# Mutating a minibinder against a bacterial DUF2249 protein

Target, a bacterial DUF2249 domain-containing protein: MSQAVTNDLDVRLLAPRDKHATIFARLLELTPGDALRIFNDHDPKPLQYQLQAEHAGEFSWEPEQQGPEEWIIRIRRVISAA

Starting binder, 88 residues: NNIYIIFIIVKAKRGKEDLNIIKEKFINIAKKYVPDALVEAFIESDDEEAILYVFIKFENPNEKLVKSIKKLVEKLKKKGAKVRLTIR

Modelled complex:
């Protein structure tokens, strides 16, 4: 079995209008089982809610650090049973 | 018990729409029909655009809530706002 890969993305460097588009582009590129780990300066609640609404069951939300200065979230593409 | 989600994204050019007023309209609709719904709203902006995110999570179907949300969304689209609506 291959090892899961985690790719890092520091979203603090992105303009607010580009954050979600860039993150989603990276998430859709993931092989199932792999993850994107994001680094942010605040709790990325809008992103979390958008994933729940638009991609329910496709990604897991795995917080690694929850502030107060830095939020680190691992977002893993779920391996589909189908 | 089923979980229902309404998610709205409203994009407006900076200065074209008062997204705080629109935010309050969505919150008020949700609280009117489903007072115990989880309602979260966020506004993010840059030099060119502002974006309103509204998340409404509730149990038990509510046709009046859904209809009222759809009505407000269509009104915003007629005024030129870019709106995405997801209901699941």
């Amino acid at each position: 079995m291959s090892q899961a890969v985690t790719n890092d993305l520091d979203v603090r460097l992105l303009a607010p209008r580009d954050k979600h588009a860039t993150i989603f582009a990276r998430l859709l590129e993931l092989t199932p089982g792999d993850a994107l780990r994001i680094f942010n300066d605040h709790d990325p609640k809008p992103l979390q809610y958008q994933l729940q609404a638009e991609h329910a069951g496709e990604f897991s939300w795995e917080p690694e650090q929850q502030g107060p200065e830095e939020w680190i979230i691992r977002i893993r593409r779920v391996i589909s049973a189908a | 018990n089923n979980i229902y989600i309404i998610f709205i994204i409203v994009k407006a050019k900076r200065g074209k729409e008062d997204l705080n007023i629109i935010k309050e309209k969505f919150i008020n609709i949700a609280k009117k029909y489903v007072p115990d719904a989880l309602v979260e709203a966020f506004i993010e902006s840059d030099d060119e655009e502002a974006i309103l995110y509204v998340f409404i999570k509730f149990e038990n179907p509510n046709e009046k809530l859904v209809k009222s949300i759809k009505k407000l969304v269509e009104k915003l689209k007629k005024k030129g706002a870019k709106v995405r609506l997801t209901i699941r």

The binder's sheet lay across a helical patch of the target that included P46, Y49, Q50, Q52, A53 and E54, while an acidic binder loop reached target P16 and R17. All structures and outcomes here were computed, not measured. Each candidate was made from, and compared with, the best design so far, called the parent.

## The sheet opposite target Y49 and A53

The first candidate, T86->V, changed a strand 4 residue that grazed target A53 and E54. After this mutation, the binder was predicted to hold on about as tightly as the parent. Valine packed on both residues for no clear gain, and was not kept.

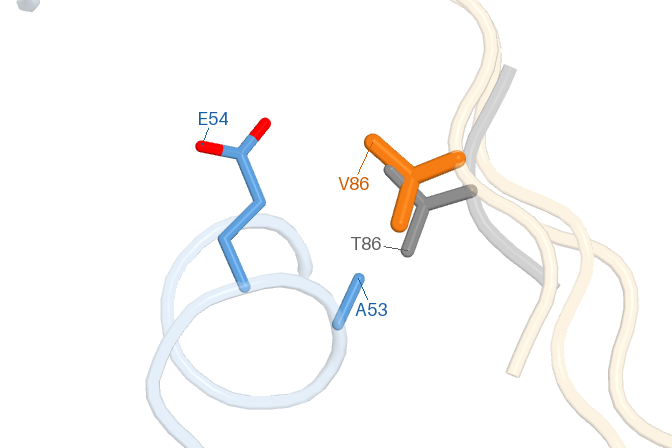
T86->V beside target A53 and E54, with the old side chain gray, the new one orange and target residues blue. These views use one predicted model apiece and draw its polar contacts as dashes; the text counts only contacts that most of the models share.

S45->I/F55->L replaced a serine that brushed target P16 and a strand 3 ring packed on target Y49 and Q52. It left the predicted hold far looser. Leucine reached only Y49, and binder F42 lost its contact with that tyrosine. Thinner aromatic packing may have contributed, despite new contacts from binder E44 and K57.

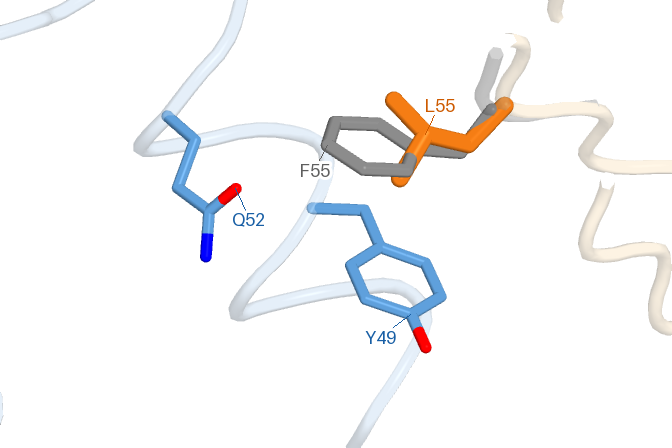
F55->L with target Y49 and Q52.

L38->F/E40->D altered strand 2, where L38 had no steady target contact and E40 packed on target Y49. The modelled complex bound more tightly, and this candidate became the parent. F38 now packed on Y49, while the shorter D40 both packed on it and hydrogen-bonded to it. Together they plausibly suited tyrosine's nonpolar ring and polar hydroxyl.

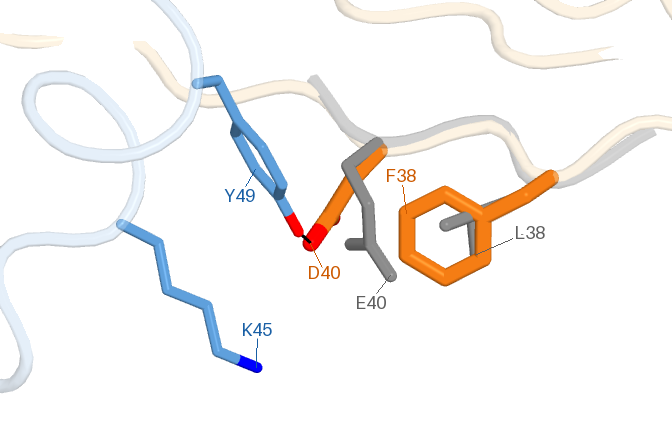
L38->F/E40->D with target K45 and Y49.

F7->D/R84->Q/T86->V changed three contacts: F7 on target Y49, Q50 and A53, R84 packed and salt-bridged to target E54, and T86 on A53. Here is what that did: it sharply lowered predicted affinity. No reliable pose emerged. T86->V had been neutral earlier, so suspicion fell on the lost ring and salt bridge.

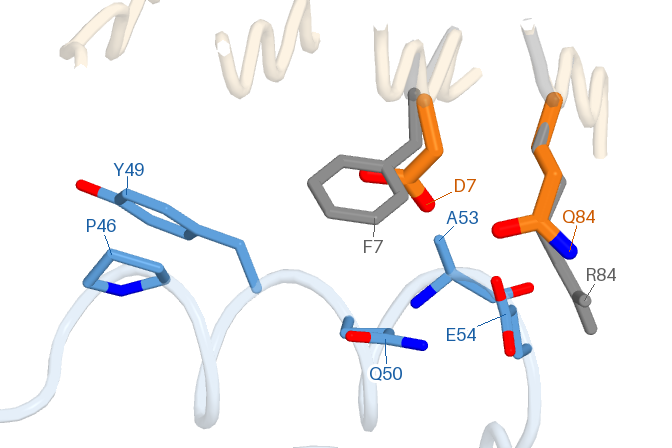
F7->D/R84->Q laid onto the parent's pose, with target P46, Y49, Q50, A53 and E54.

In I9->V/D40->Y/R88->L, I9 had skimmed target Q50 and E54, D40 had hydrogen-bonded to target Y49, and R88 had rested on target A53 and A56. The variant was expected to bind far less tightly than the parent. It could not be placed with confidence. A bulky tyrosine at binder position 40 may have crowded Y49, though any of the three mutations could have mattered.

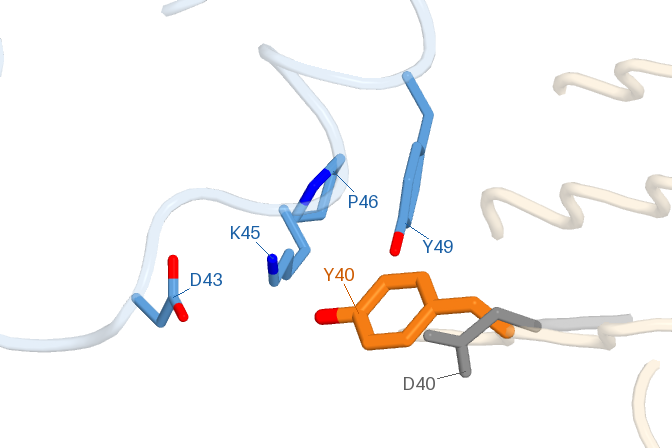
D40->Y with target D43, K45, P46 and Y49.

## The binder's C-terminus

R88->I changed only the last residue, which packed on target A53 and A56. After this mutation, the modelled binder held on more loosely. Isoleucine kept A53 but lost A56, suggesting that a branched nonpolar side chain fitted poorly near the end of the target helix.

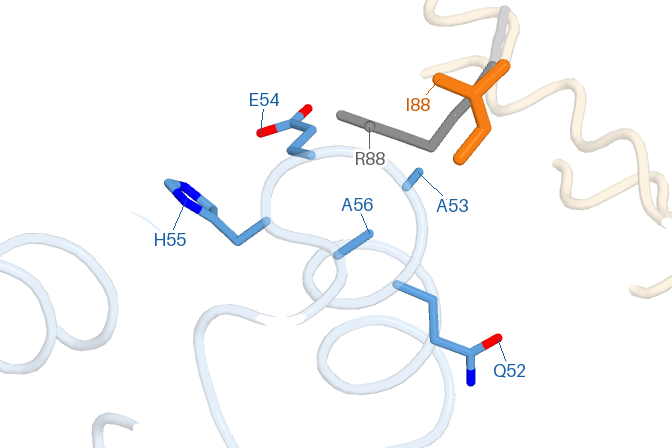
R88->I with target Q52, A53, E54, H55 and A56.

K16->S/E49->T/R88->N replaced the same arginine, along with two binder residues that had no steady target contact. It left the predicted hold tighter, and all three mutations were carried forward. N88 also lost A56, but hydrogen-bonded to the backbone of target A53. Binder T49 packed on target R17, binder D46 gained a hydrogen bond to the R17 backbone, and S16 still made no contact. Either end of the interface could have supplied the gain.

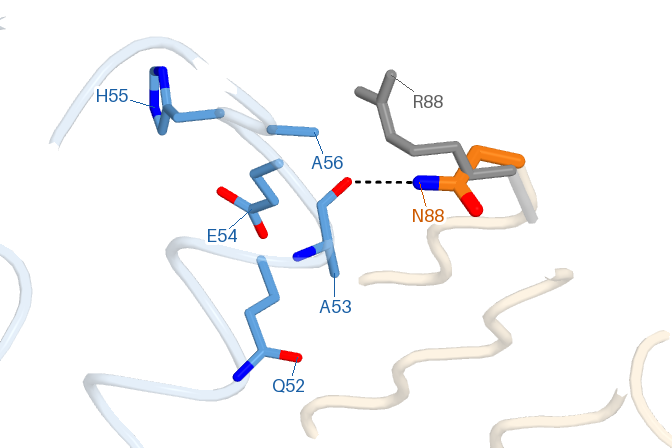
R88->N with target Q52, A53, E54, H55 and A56.

## The acidic loop and neighboring strands

In K11->L/R14->A/S45->G, K11 had grazed target R17, S45 had grazed target P16, and R14 had no steady contact. The complex was predicted to bind less tightly. L11 packed on R17, but binder D46 lost its packing on P16 and both polar links to R17. A flexible glycine next to D46 may have unsettled the loop.

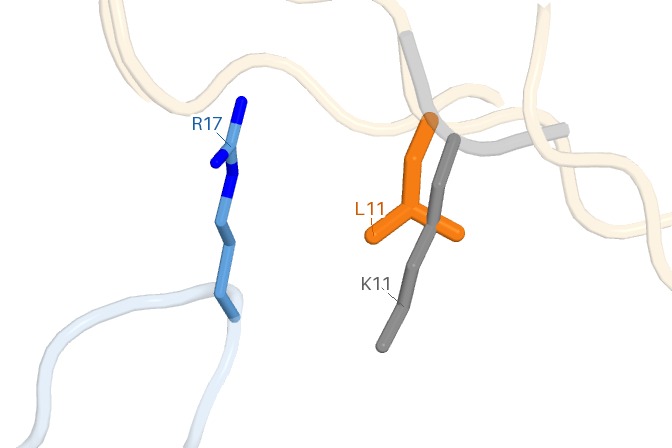
K11->L with target R17.

F7->Y/E44->R/F55->Y added hydroxyls to two rings packed on target Y49 and reversed a charge paired with target K19. The computed effect was lower affinity. Y7 hydrogen-bonded to the backbone of target P46, Y55 to target Q52, and R44 to target H42 and D43. However, the K19 salt bridge, binder D46's polar links to R17 and binder F38's packing on Y49 all disappeared, probably outweighing the new bonds.

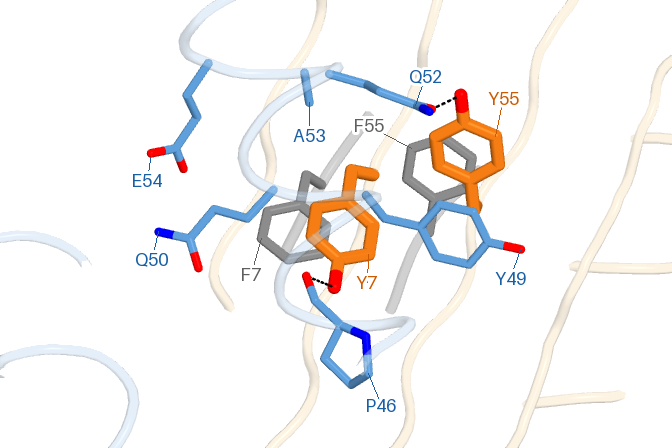
F7->Y/F55->Y with target P46, Y49, Q50, Q52, A53 and E54.

I21->K/S45->G changed a helix residue with no steady target contact and the serine beside target P16. The variant was expected to bind less tightly. Binder D46 again lost P16 and the R17 backbone, and binder E48 lost its R17 salt bridge. The repeat implicated glycine, although I21->K might also have disturbed the fold.

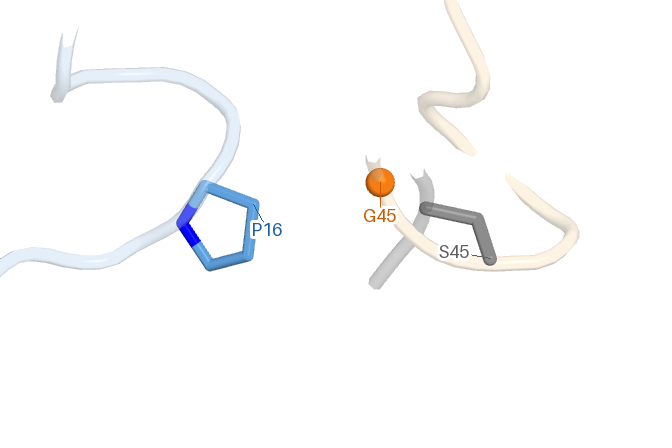
S45->G with target P16.

F7->K/R84->I removed the ring lying on target Y49, Q50 and A53, and the salt bridge to target E54. After these mutations, the predicted hold was far looser. No dependable pose was found. As with aspartate earlier, a charged residue at binder position 7 probably made a poor substitute for a broad nonpolar ring.

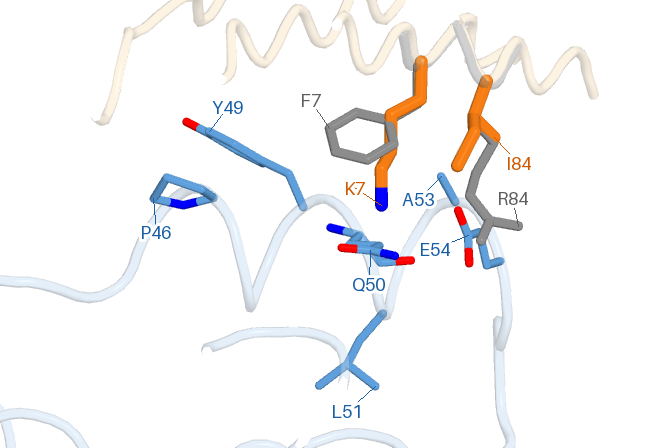
F7->K/R84->I laid onto the parent's pose, with target P46, Y49, Q50, L51, A53 and E54.

A12->V enlarged a strand 1 residue with no steady target contact. It left the modelled hold tighter, and this candidate became the parent. V12 made no contact either, though binder E44 now packed on target P16. Valine favors strands and may have steadied the sheet, but the contacts alone did not explain the gain.

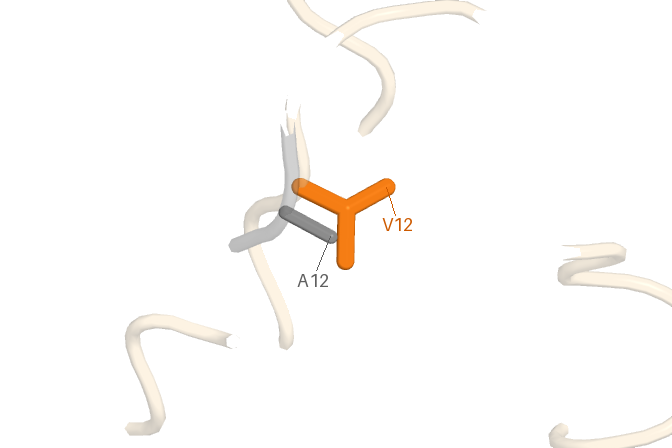
A12->V, with no target residue close enough to be drawn.

K11->L/P61->A replaced the lysine skimming target R17 and a loop proline with no steady contact. The computed complex bound less tightly. L11 only skimmed R17 too, while binder E44 lost target P16 and K19, and D46 lost its bond to the R17 backbone. The effect seemed indirect and could have come from either mutation.

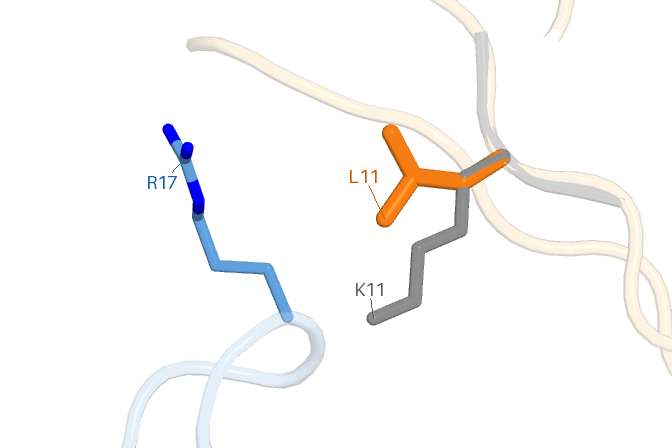
K11->L with target R17.

## Across the sheet, from target Y49 to P16

F38->L/I51->L/R84->V changed residues packed on target Y49, P16 and E54, respectively. Here is what the trio did: it lowered predicted affinity. L51 still packed on P16, but L38 hardly reached Y49, and V84 merely brushed E54, with no salt bridge. Those two losses were the likelier causes.

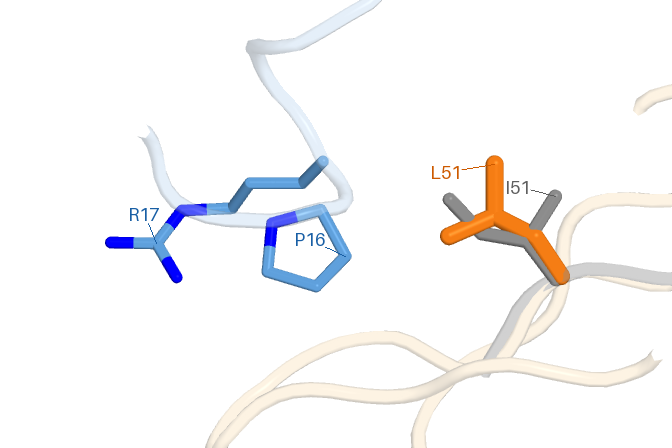
I51->L with target P16 and R17.

F42->V shrank a strand 2 ring that covered target K45, P46 and Y49. The variant was expected to bind about as well as the parent, which stayed in place. Valine retained only P46, so the ring's other contacts apparently added little.

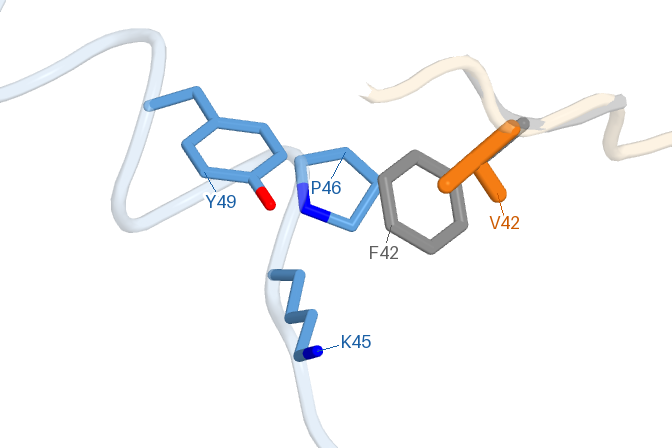
F42->V with target K45, P46 and Y49.

K25->E/D36->S changed a helix residue and a loop residue, neither in steady contact with the target. After these mutations, the binder was predicted to hold on about as tightly, and the parent was retained. Neither new residue made contact, consistent with charge mattering little at these positions.

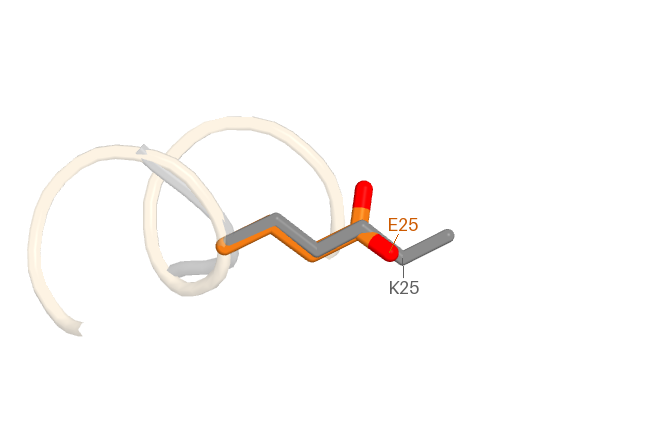
K25->E, with no target residue close enough to be drawn.

In D46->P/I51->V/F55->Y, D46 had packed on target P16 and R17 and made two polar links to R17, I51 had packed on P16, and F55 on target Y49. The mutations left the predicted hold far looser. The new proline kept only P16, V51 lost contact, and the salt bridges from binder E44 and E48 vanished. Y55 again hydrogen-bonded to target Q52. Proline has neither a charge nor a backbone NH, and probably undid the loop's grip on R17.

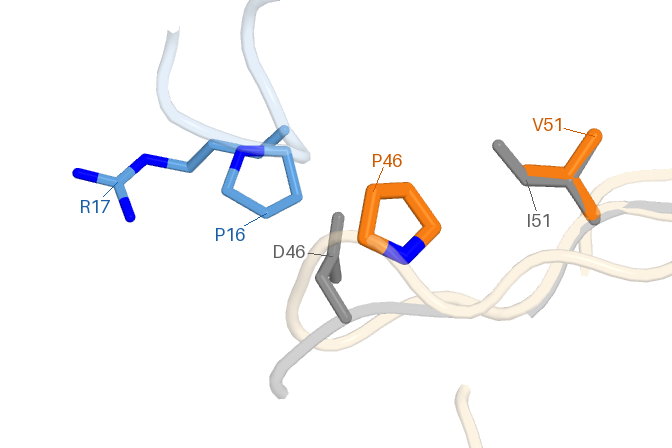
D46->P/I51->V with target P16 and R17, the parent laid onto the new pose.

K11->L/K13->P altered strand 1, where K11 grazed target R17 and K13 had no steady contact. The modelled complex bound less tightly. Neither new residue touched the target steadily, binder E44 traded target K19 for H42, and D46 stopped packing on R17. Proline may have distorted the strand, though K11->L had accompanied losses before.

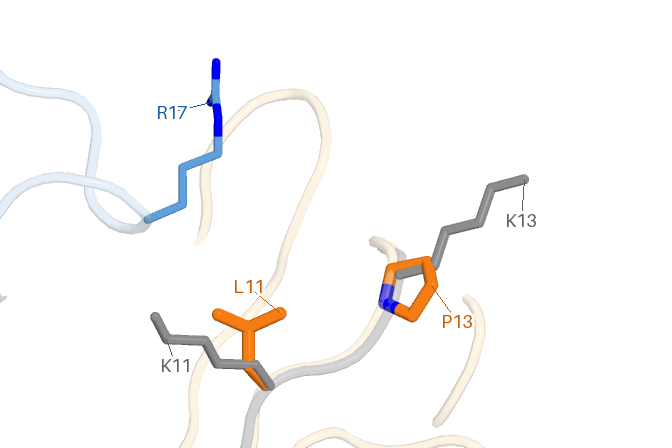
K11->L/K13->P with target R17.

F42->V/S45->G combined changes to the ring on target K45, P46 and Y49 and the serine near target P16. The computed effect was lower affinity. V42 kept only P46 and, despite a few new contacts elsewhere, binder D46 lost its bond to the R17 backbone and D47 its R17 salt bridge. Since F42->V alone had been neutral on this parent, glycine was the likely cause.

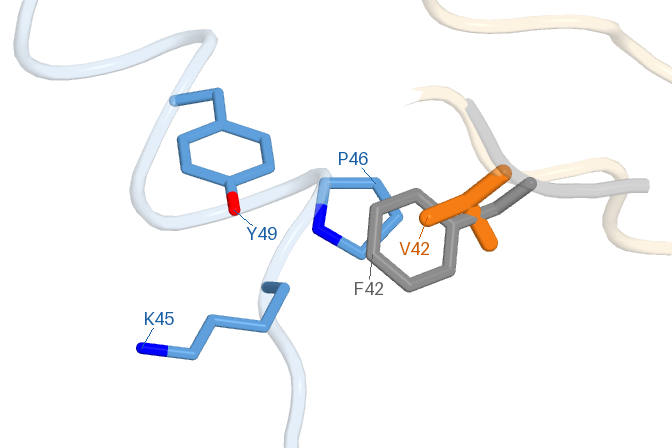
F42->V with target K45, P46 and Y49.

## The whole interface

The best design carried A12->V/K16->S/L38->F/E40->D/E49->T/R88->N. It had a confidently modelled interface and was predicted to bind far more tightly than the starting binder.

Final binder: NNIYIIFIIVKVKRGSEDLNIIKEKFINIAKKYVPDAFVDAFIESDDETAILYVFIKFENPNEKLVKSIKKLVEKLKKKGAKVRLTIN

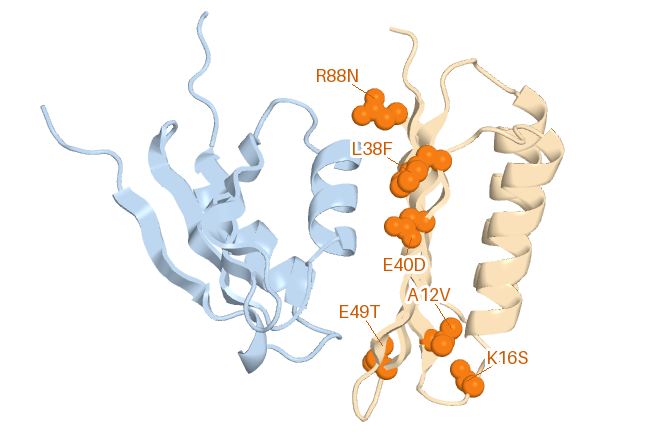
The final complex, with the target pale blue, the binder pale orange and side chains that differ from the start as orange spheres.

The predictions favored surrounding target Y49 with binder rings F7, F38 and F55, plus a short hydrogen-bonding acid, D40. Binder position 42 tolerated valine. Along the same target helix, they favored R84 opposite E54 and polar N88 at the A53 backbone.

At the other end, they favored an acidic cluster: binder D46, D47 and E48 around target R17, and E44 opposite target K19. Binder T49 and I51 added packing on R17 and P16, and valine was preferred over alanine at position 12, away from the target.

The predictions argued against isoleucine at binder position 88 and glycine at 45. They also disfavored candidates with a charge at 7, leucine at 11, proline at 13 or 46, or no arginine at 84, although those mutations were tested only in combinations. Extra hydrogen bonds brought no predicted gain in candidates that also lost their links to target R17.